Interviewer: A tryptophan on a loop, with prolines nearby, marks this site on an effector-binding domain-containing protein from Curtobacterium. The binder is a 65-residue minibinder.

The target sequence is: MSTAPTFEQRAATNCAVISAEVTMASIADDLPPLIGRVAGFLAEHGRASSGPPFWRYRVIDMSGVLTVEVGFPVAETLDVPTGTPGDVVPGVLPAGTYATMVHVGHPDGLLDATSALLAWADGAGVVWDRTLGSDGEHWACRLEEYLSDPAEEPDLTKWRTRLAFKTAD

The starting binder is: NDKVSFSQYYRYFRIYEKFAAENPDGKLSEEEILEKVFEILKKYAGVNRKQFKKLKKLYDKYVKQ

Backbone model:
């Protein structure tokens, strides 16, 4: 079940992320643990998240490589230097207009929720902030925000996941 | 094959962290904490022992290292 899509204005938001290049074959194994690694990094450095964790799809190529960031928003940018690839790095979620929709239920329904948001956007004349390249679609900001904390809500039928896709300015 | 999903891993991670944090006196052993986590994942996610071992391996690889 999903809420009706709507437009939301967002300020630029600092974040802490790990970036990964994955395939559709590897994504289920490679991405999920990264949430814990970012959370551990923040705790180790005395920092707290300012909101729910998210997946940010930078580049989408379903037959090749996807570039995905996994992380948390933070109140202030990280000062720590970046290390080897796979380390936690500072980032910014861009300010602008986002089309948003909240999915309530099992994350397996996110594919259908995404299709519904895209279909609604087509009917509304929405132009996404994305460009097509030879390596796939490059999105300015396309998020899955996991609003429910499994420590407090282990029942997937009650989980809330927000899709938030930045529109062209 | 006993594949695991993102939602199973995220539940393992957050529920384990909750029980570990709520154990300030160390009264529960690591194994006792893991059994509590397993019972919740079994109940809500249908996780079997093979899947649980894989979730623990992923958690140890990416969080405890």
């Amino acid at each position: 079940m999903s809420t009706a899509p709507t437009f939301e204005q967002r300020a630029a938001t600092n974040c802490a992320v790990i970036s990964a290049e994955v395939t559709m074959a590897s994504i289920a194994d490679d991405l999920p643990p990264l949430i814990g690694r970012v959370a551990g990094f923040l705790a180790e450095h005395g920092r707290a998240s300012s909101g729910p964790p998210f997946w940010r799809y930078r580049v989408i190529d379903m037959s090749g490589v996807l570039t995905v960031e996994v992380g948390f928003p933070v109140a202030e940018t990280l000062d720590v230097p970046t290390g080897t690839p796979g380390d936690v790095v500072p980032g910014v979620l861009p300010a602008g207009t986002y089309a948003t929709m909240v999915h309530v239920g099992h994350p397996d329904g996110l594919l259908d929720a995404t299709s519904a948001l895209l279909a609604w956007a087509d009917g509304a004349g929405v132009v996404w902030d994305r460009t097509l390249g030879s390596d796939g679609e490059h999105w300015a900001c396309r998020l899955e925000e996991y609003l429910s904390d499994p420590a407090e809500e282990p029942d997937l039928t009650k989980w809330r996941t927000r899709l938030a896709f930045k529109t062209a300015d | 094959n006993d594949k695991v999903s993102f939602s199973q891993y995220y539940r393992y991670f957050r529920i384990y962290e909750k029980f570990a944090a709520e154990n300030p006196d160390g009264k529960l052993s690591e194994e006792e904490i893991l059994e509590k986590v397993f019972e919740i994942l079994k109940k809500y996610a249908g996780v079997n022992r093979k899947q649980f071992k894989k979730l623990k391996k992923l958690y140890d690889k990416y969080v405890k290292q």

How do the two meet?

Designer: The binder's first helix lies across that tryptophan, W159, between the target's helix around I35 and its loop around P150. All structures and binding effects here are model predictions, so experiments might show something different.

Interviewer: What is the expected effect of S to P at position 7, in the binder's first helix?

Designer: It is expected to enhance binding, and becomes the current lead. Proline keeps serine's contacts with target L156 and W159 and adds P107. Its nonpolar ring probably suits these neighbours, and helices often tolerate proline near their start.

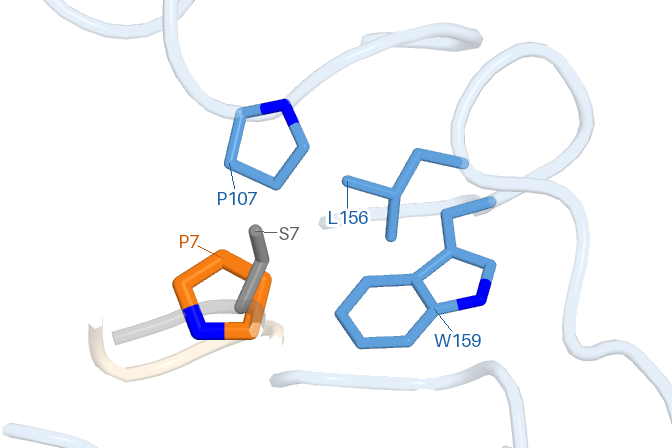
S to P at position 7, with the old side chain gray, the new one orange, and target P107, L156 and W159 blue. In every panel, a dashed line is a polar contact in that particular model; the discussion ignores those that don't recur across predictions.

Interviewer: Is Y to I at position 9 a gain-of-binding substitution?

Designer: No, it is predicted to lose binding, so tyrosine stays. Isoleucine still touches target P32 and P33 but misses I35, and binder F13 leaves target A39. A broad ring may sit better against those prolines.

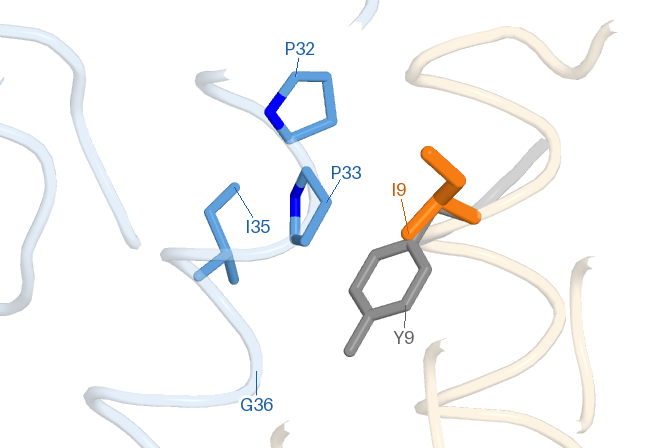
Y to I at position 9, beside target P32, P33, I35 and G36.

Interviewer: Take F to M at position 6, R to N at 14 and Y to K at 62 together. Do they favour or disfavour binding?

Designer: They strongly disfavour it in the prediction, and are dropped. F6 lay against target W55 and its neighbours, R14 paired with target D149, and Y62 touched target P33 and R37. The mutant cannot be placed reliably, and no single substitution can be blamed.

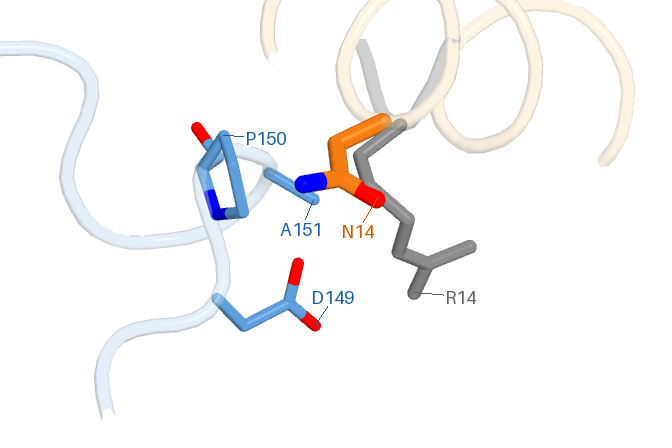
R to N at position 14, laid onto the earlier design's pose, with target D149, P150 and A151.

Interviewer: What should we expect from Y to M at position 10, Y to W at 44 and V to Q at 63?

Designer: Greatly diminished predicted binding, so the current lead stands. The original residues, one per helix, met different target patches: Y10 touched I35, P53, P150 and W159; Y44 touched P154 and D155; V63 touched G36. The new arrangement is too uncertain to interpret.

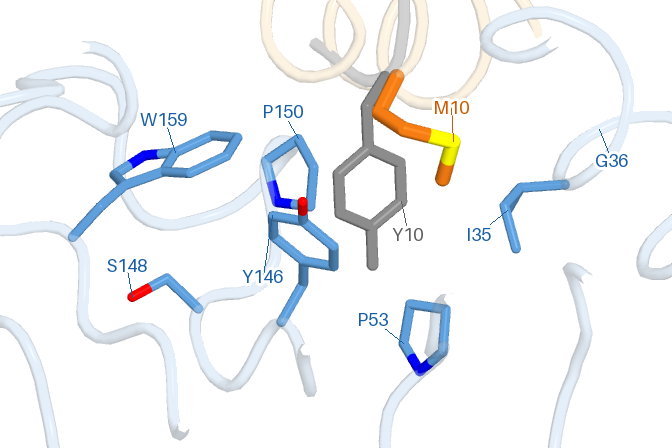
Y to M at position 10, among target I35, P53, P150 and W159.

Interviewer: Does a mutant with Y to W at position 10, R to V at 11 and F to Y at 19 gain binding?

Designer: Yes, the predicted gain is large, and all three enter the current lead. W10 keeps tyrosine's partners and reaches target F72, plausibly filling a hydrophobic pocket more fully. V11 retains target P150 and W159, but gives up L156 and P154, including arginine's backbone hydrogen bond to the latter. Position 19 makes no lasting contact either way. Elsewhere, binder A45 meets target L156, and binder K54 forms a salt bridge with target D29. The credit belongs to the set.

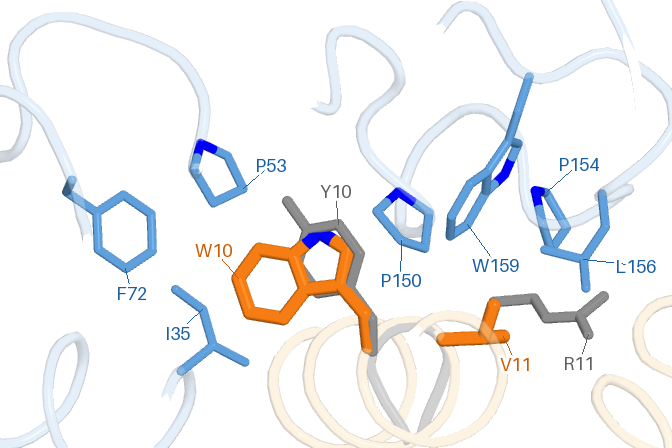
Y to W at position 10 and R to V at 11, with target I35, P53, F72, P150, P154, L156 and W159.

Interviewer: Is binding favoured by K to N at position 3, S to M at 5 and A to W at 45?

Designer: It is predicted to be heavily disfavoured, and none is kept. In the binder's opening loop, K3 paired with target D29 and S5 grazed target P32, while A45, in the second helix, touched target L156. Lost charge or added bulk could matter, but no dependable bound structure emerges.

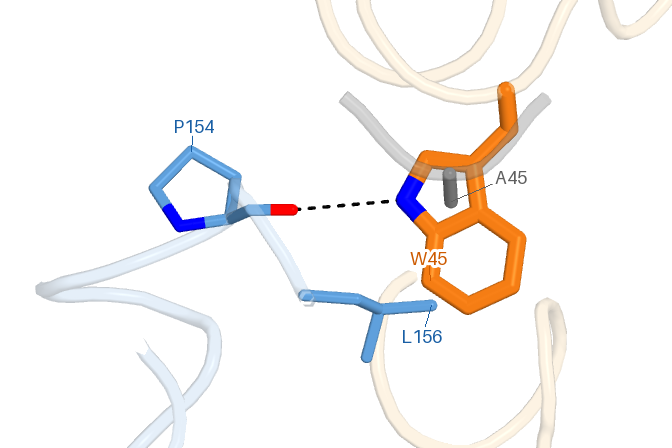
A to W at position 45, near target P154 and L156.

Interviewer: How should F to V at position 6 affect binding?

Designer: It is expected to diminish binding, so phenylalanine remains. Valine keeps target P32 and W55 and picks up L31, but loses I35 and Y146. The shorter side chain may give up packing without enough in return.

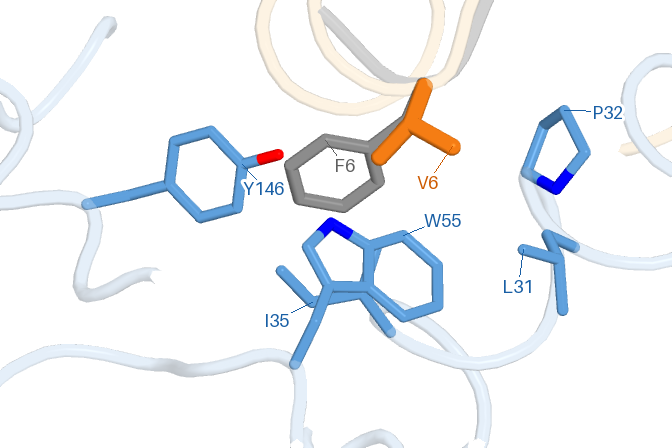
F to V at position 6, with target L31, P32, I35, W55 and Y146.

Interviewer: Would R to E at position 14 count as a gain?

Designer: No, it loses binding in the model and is set aside. The salt bridge to target D149 gives way to two neighbouring negative charges, which presumably repel. Contact with target A151 goes too, as does binder K18's hydrogen bond to that residue's backbone.

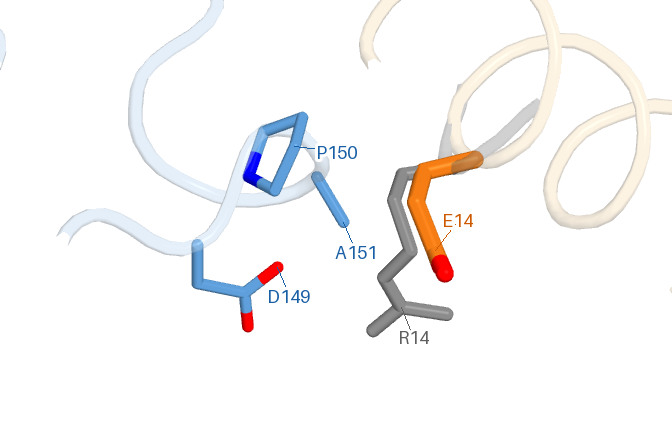
R to E at position 14, beside target D149, P150 and A151.

Interviewer: Does Y to P at position 9 favour or disfavour binding?

Designer: It sharply disfavours predicted binding and is discarded. Proline still touches target P32 and P33, but loses I35, and its neighbours shift: despite some new contacts, binder F6, W10 and F13 lose target I35, F72 and A39 respectively. Further into the helix than position 7, proline probably distorts the backbone.

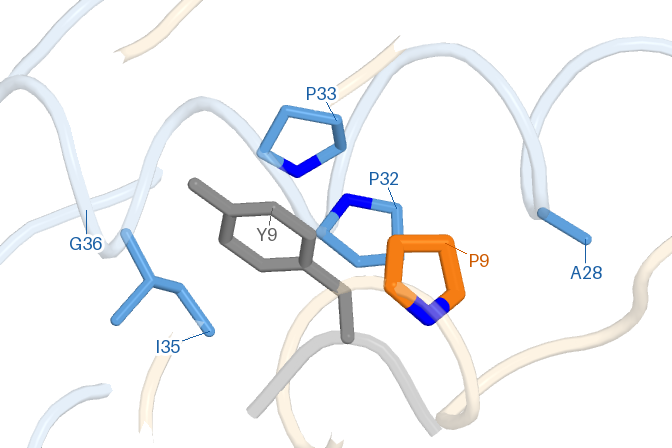
Y to P at position 9, with target A28, P32, P33, I35 and G36.

Interviewer: And the expected effect of F to D at position 6?

Designer: Essentially no effect is expected, and the current lead keeps phenylalanine. Like valine, aspartate trades target I35 and Y146 for L31, but it also hydrogen bonds to target W55. That bond may offset the lost packing, although contacts change elsewhere too.

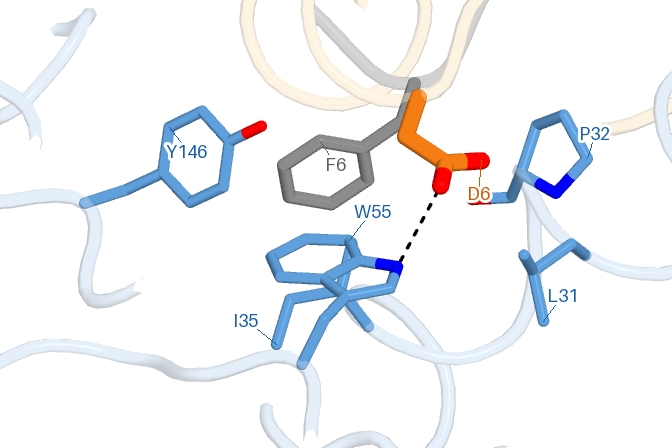
F to D at position 6, among target L31, P32, I35, W55 and Y146.

Interviewer: Is W to K at position 10 a gain-of-binding mutant?

Designer: No, a large loss is predicted, so tryptophan stays. Its rings touched target I35, P53, F72, P150 and W159. The lysine mutant has no trustworthy placement, but burying a charge among those nonpolar residues would probably be costly.

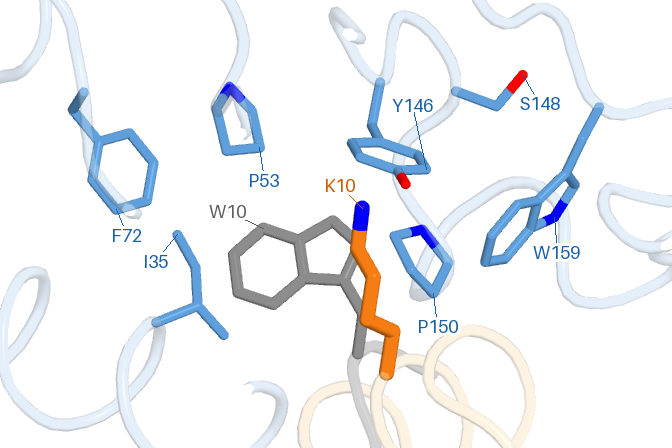
W to K at position 10, with target I35, P53, F72, P150 and W159.

Interviewer: Which way does R to L at position 14 push binding?

Designer: It strongly disfavours binding in the model, and arginine is retained. Leucine touches target P150 but loses D149 and A151, and binder K18's hydrogen bond disappears again. This suggests the salt bridge matters beyond simply avoiding repulsion. The contacts don't explain why leucine costs more than glutamate.

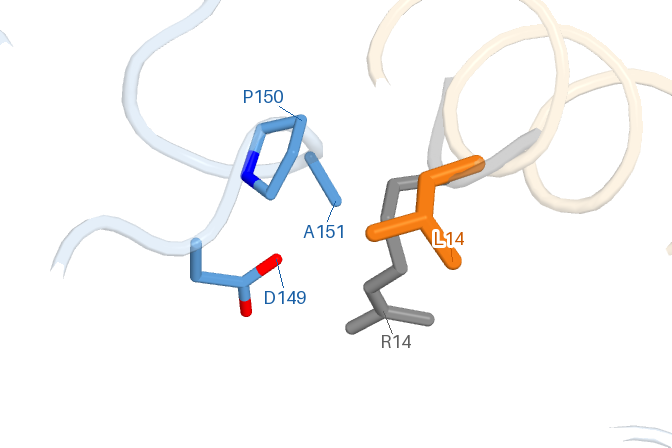
R to L at position 14, near target D149, P150 and A151.

Interviewer: What is expected of Y to H at position 44, in the second helix?

Designer: No appreciable change in predicted binding, so tyrosine stays. Either ring rests against target P154 and D155, which may explain the tie. A new hydrogen bond between the backbones of H44 and target L156 brings no evident benefit.

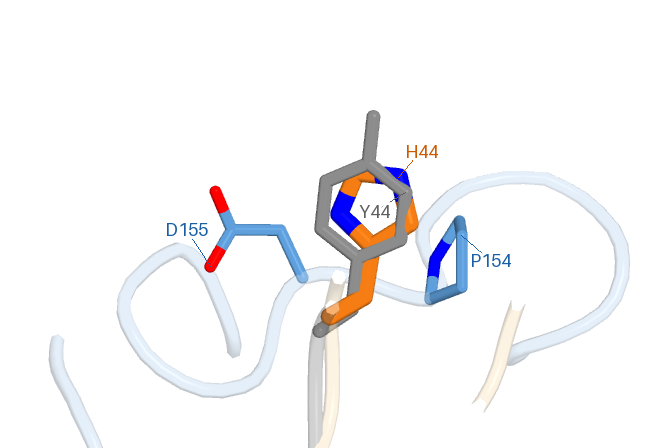
Y to H at position 44, against target P154 and D155.

Interviewer: Does K to M at position 54, in the third helix, gain binding?

Designer: No, it is computed to be neutral, and is not adopted. Methionine loses the salt bridge to target D29 and finds no stable partner. That pairing seems dispensable, perhaps because water competes for the charges.

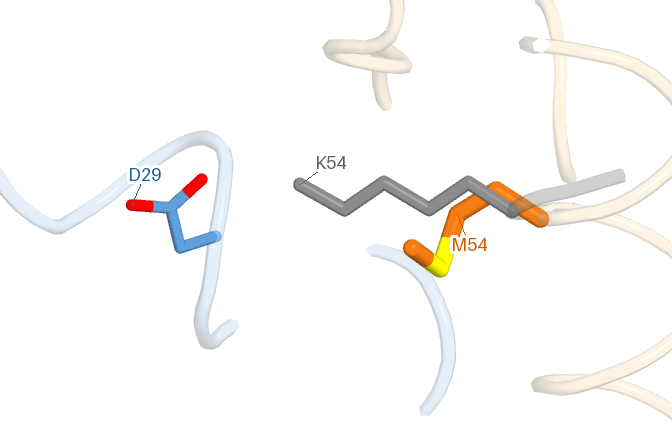
K to M at position 54, with target D29.

Interviewer: Does W to I at position 10 favour or disfavour binding?

Designer: It is predicted to disfavour binding severely, so the current lead keeps tryptophan. How this mutant would sit is uncertain. Isoleucine is nonpolar, but probably too small to span the pocket between target I35, F72 and W159.

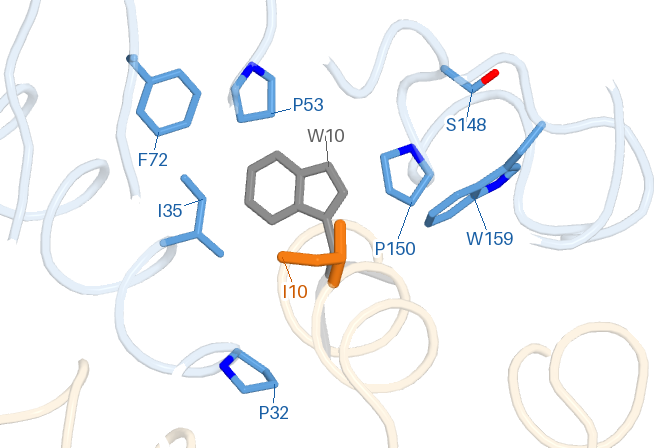
W to I at position 10, among target I35, P53, F72, P150 and W159.

Interviewer: What is the expected effect of V to A at position 63, in the third helix?

Designer: It is expected to enhance binding, and joins the current lead. Valine touches target G36, whereas alanine has no consistent contact. Binder Y62 gains target R37 and binder V11 gains target P154, while binder Y9 and L58 lose target I35 and P33 respectively. A smaller residue may let the helix settle, but the same gains appear in unimproved mutants, so the cause is unclear.

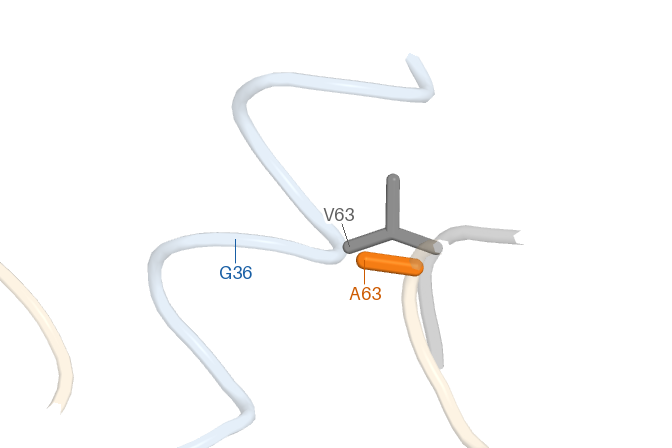
V to A at position 63, near target G36.

Interviewer: Which design comes out best overall?

Designer: The one carrying P7, W10, V11, Y19 and A63. It is predicted to bind far better than the start, with a confidently modelled interface.

Its sequence is: NDKVSFPQYWVYFRIYEKYAAENPDGKLSEEEILEKVFEILKKYAGVNRKQFKKLKKLYDKYAKQ

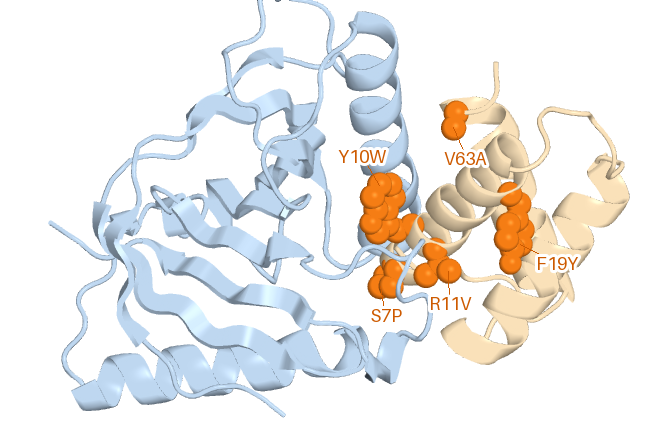
The final complex, with the target pale blue, the binder pale orange, and side chains that differ from the start as orange spheres.

Interviewer: So what does this target want from a binder?

Designer: The predictions favour an interface carried by the binder's first helix: a large aromatic at position 10 for the pocket beside target W159, arginine at 14 opposite target D149, tyrosine at 9 against target P32 and P33, and proline at 7 near target P107. Position 6 accepts phenylalanine or a hydrogen-bonding aspartate more readily than valine. Beyond that helix, alanine is preferred to valine at 63, while 44 tolerates histidine and 54 methionine. They argue against lysine or isoleucine at 10, glutamate or leucine at 14, and isoleucine or especially proline at 9.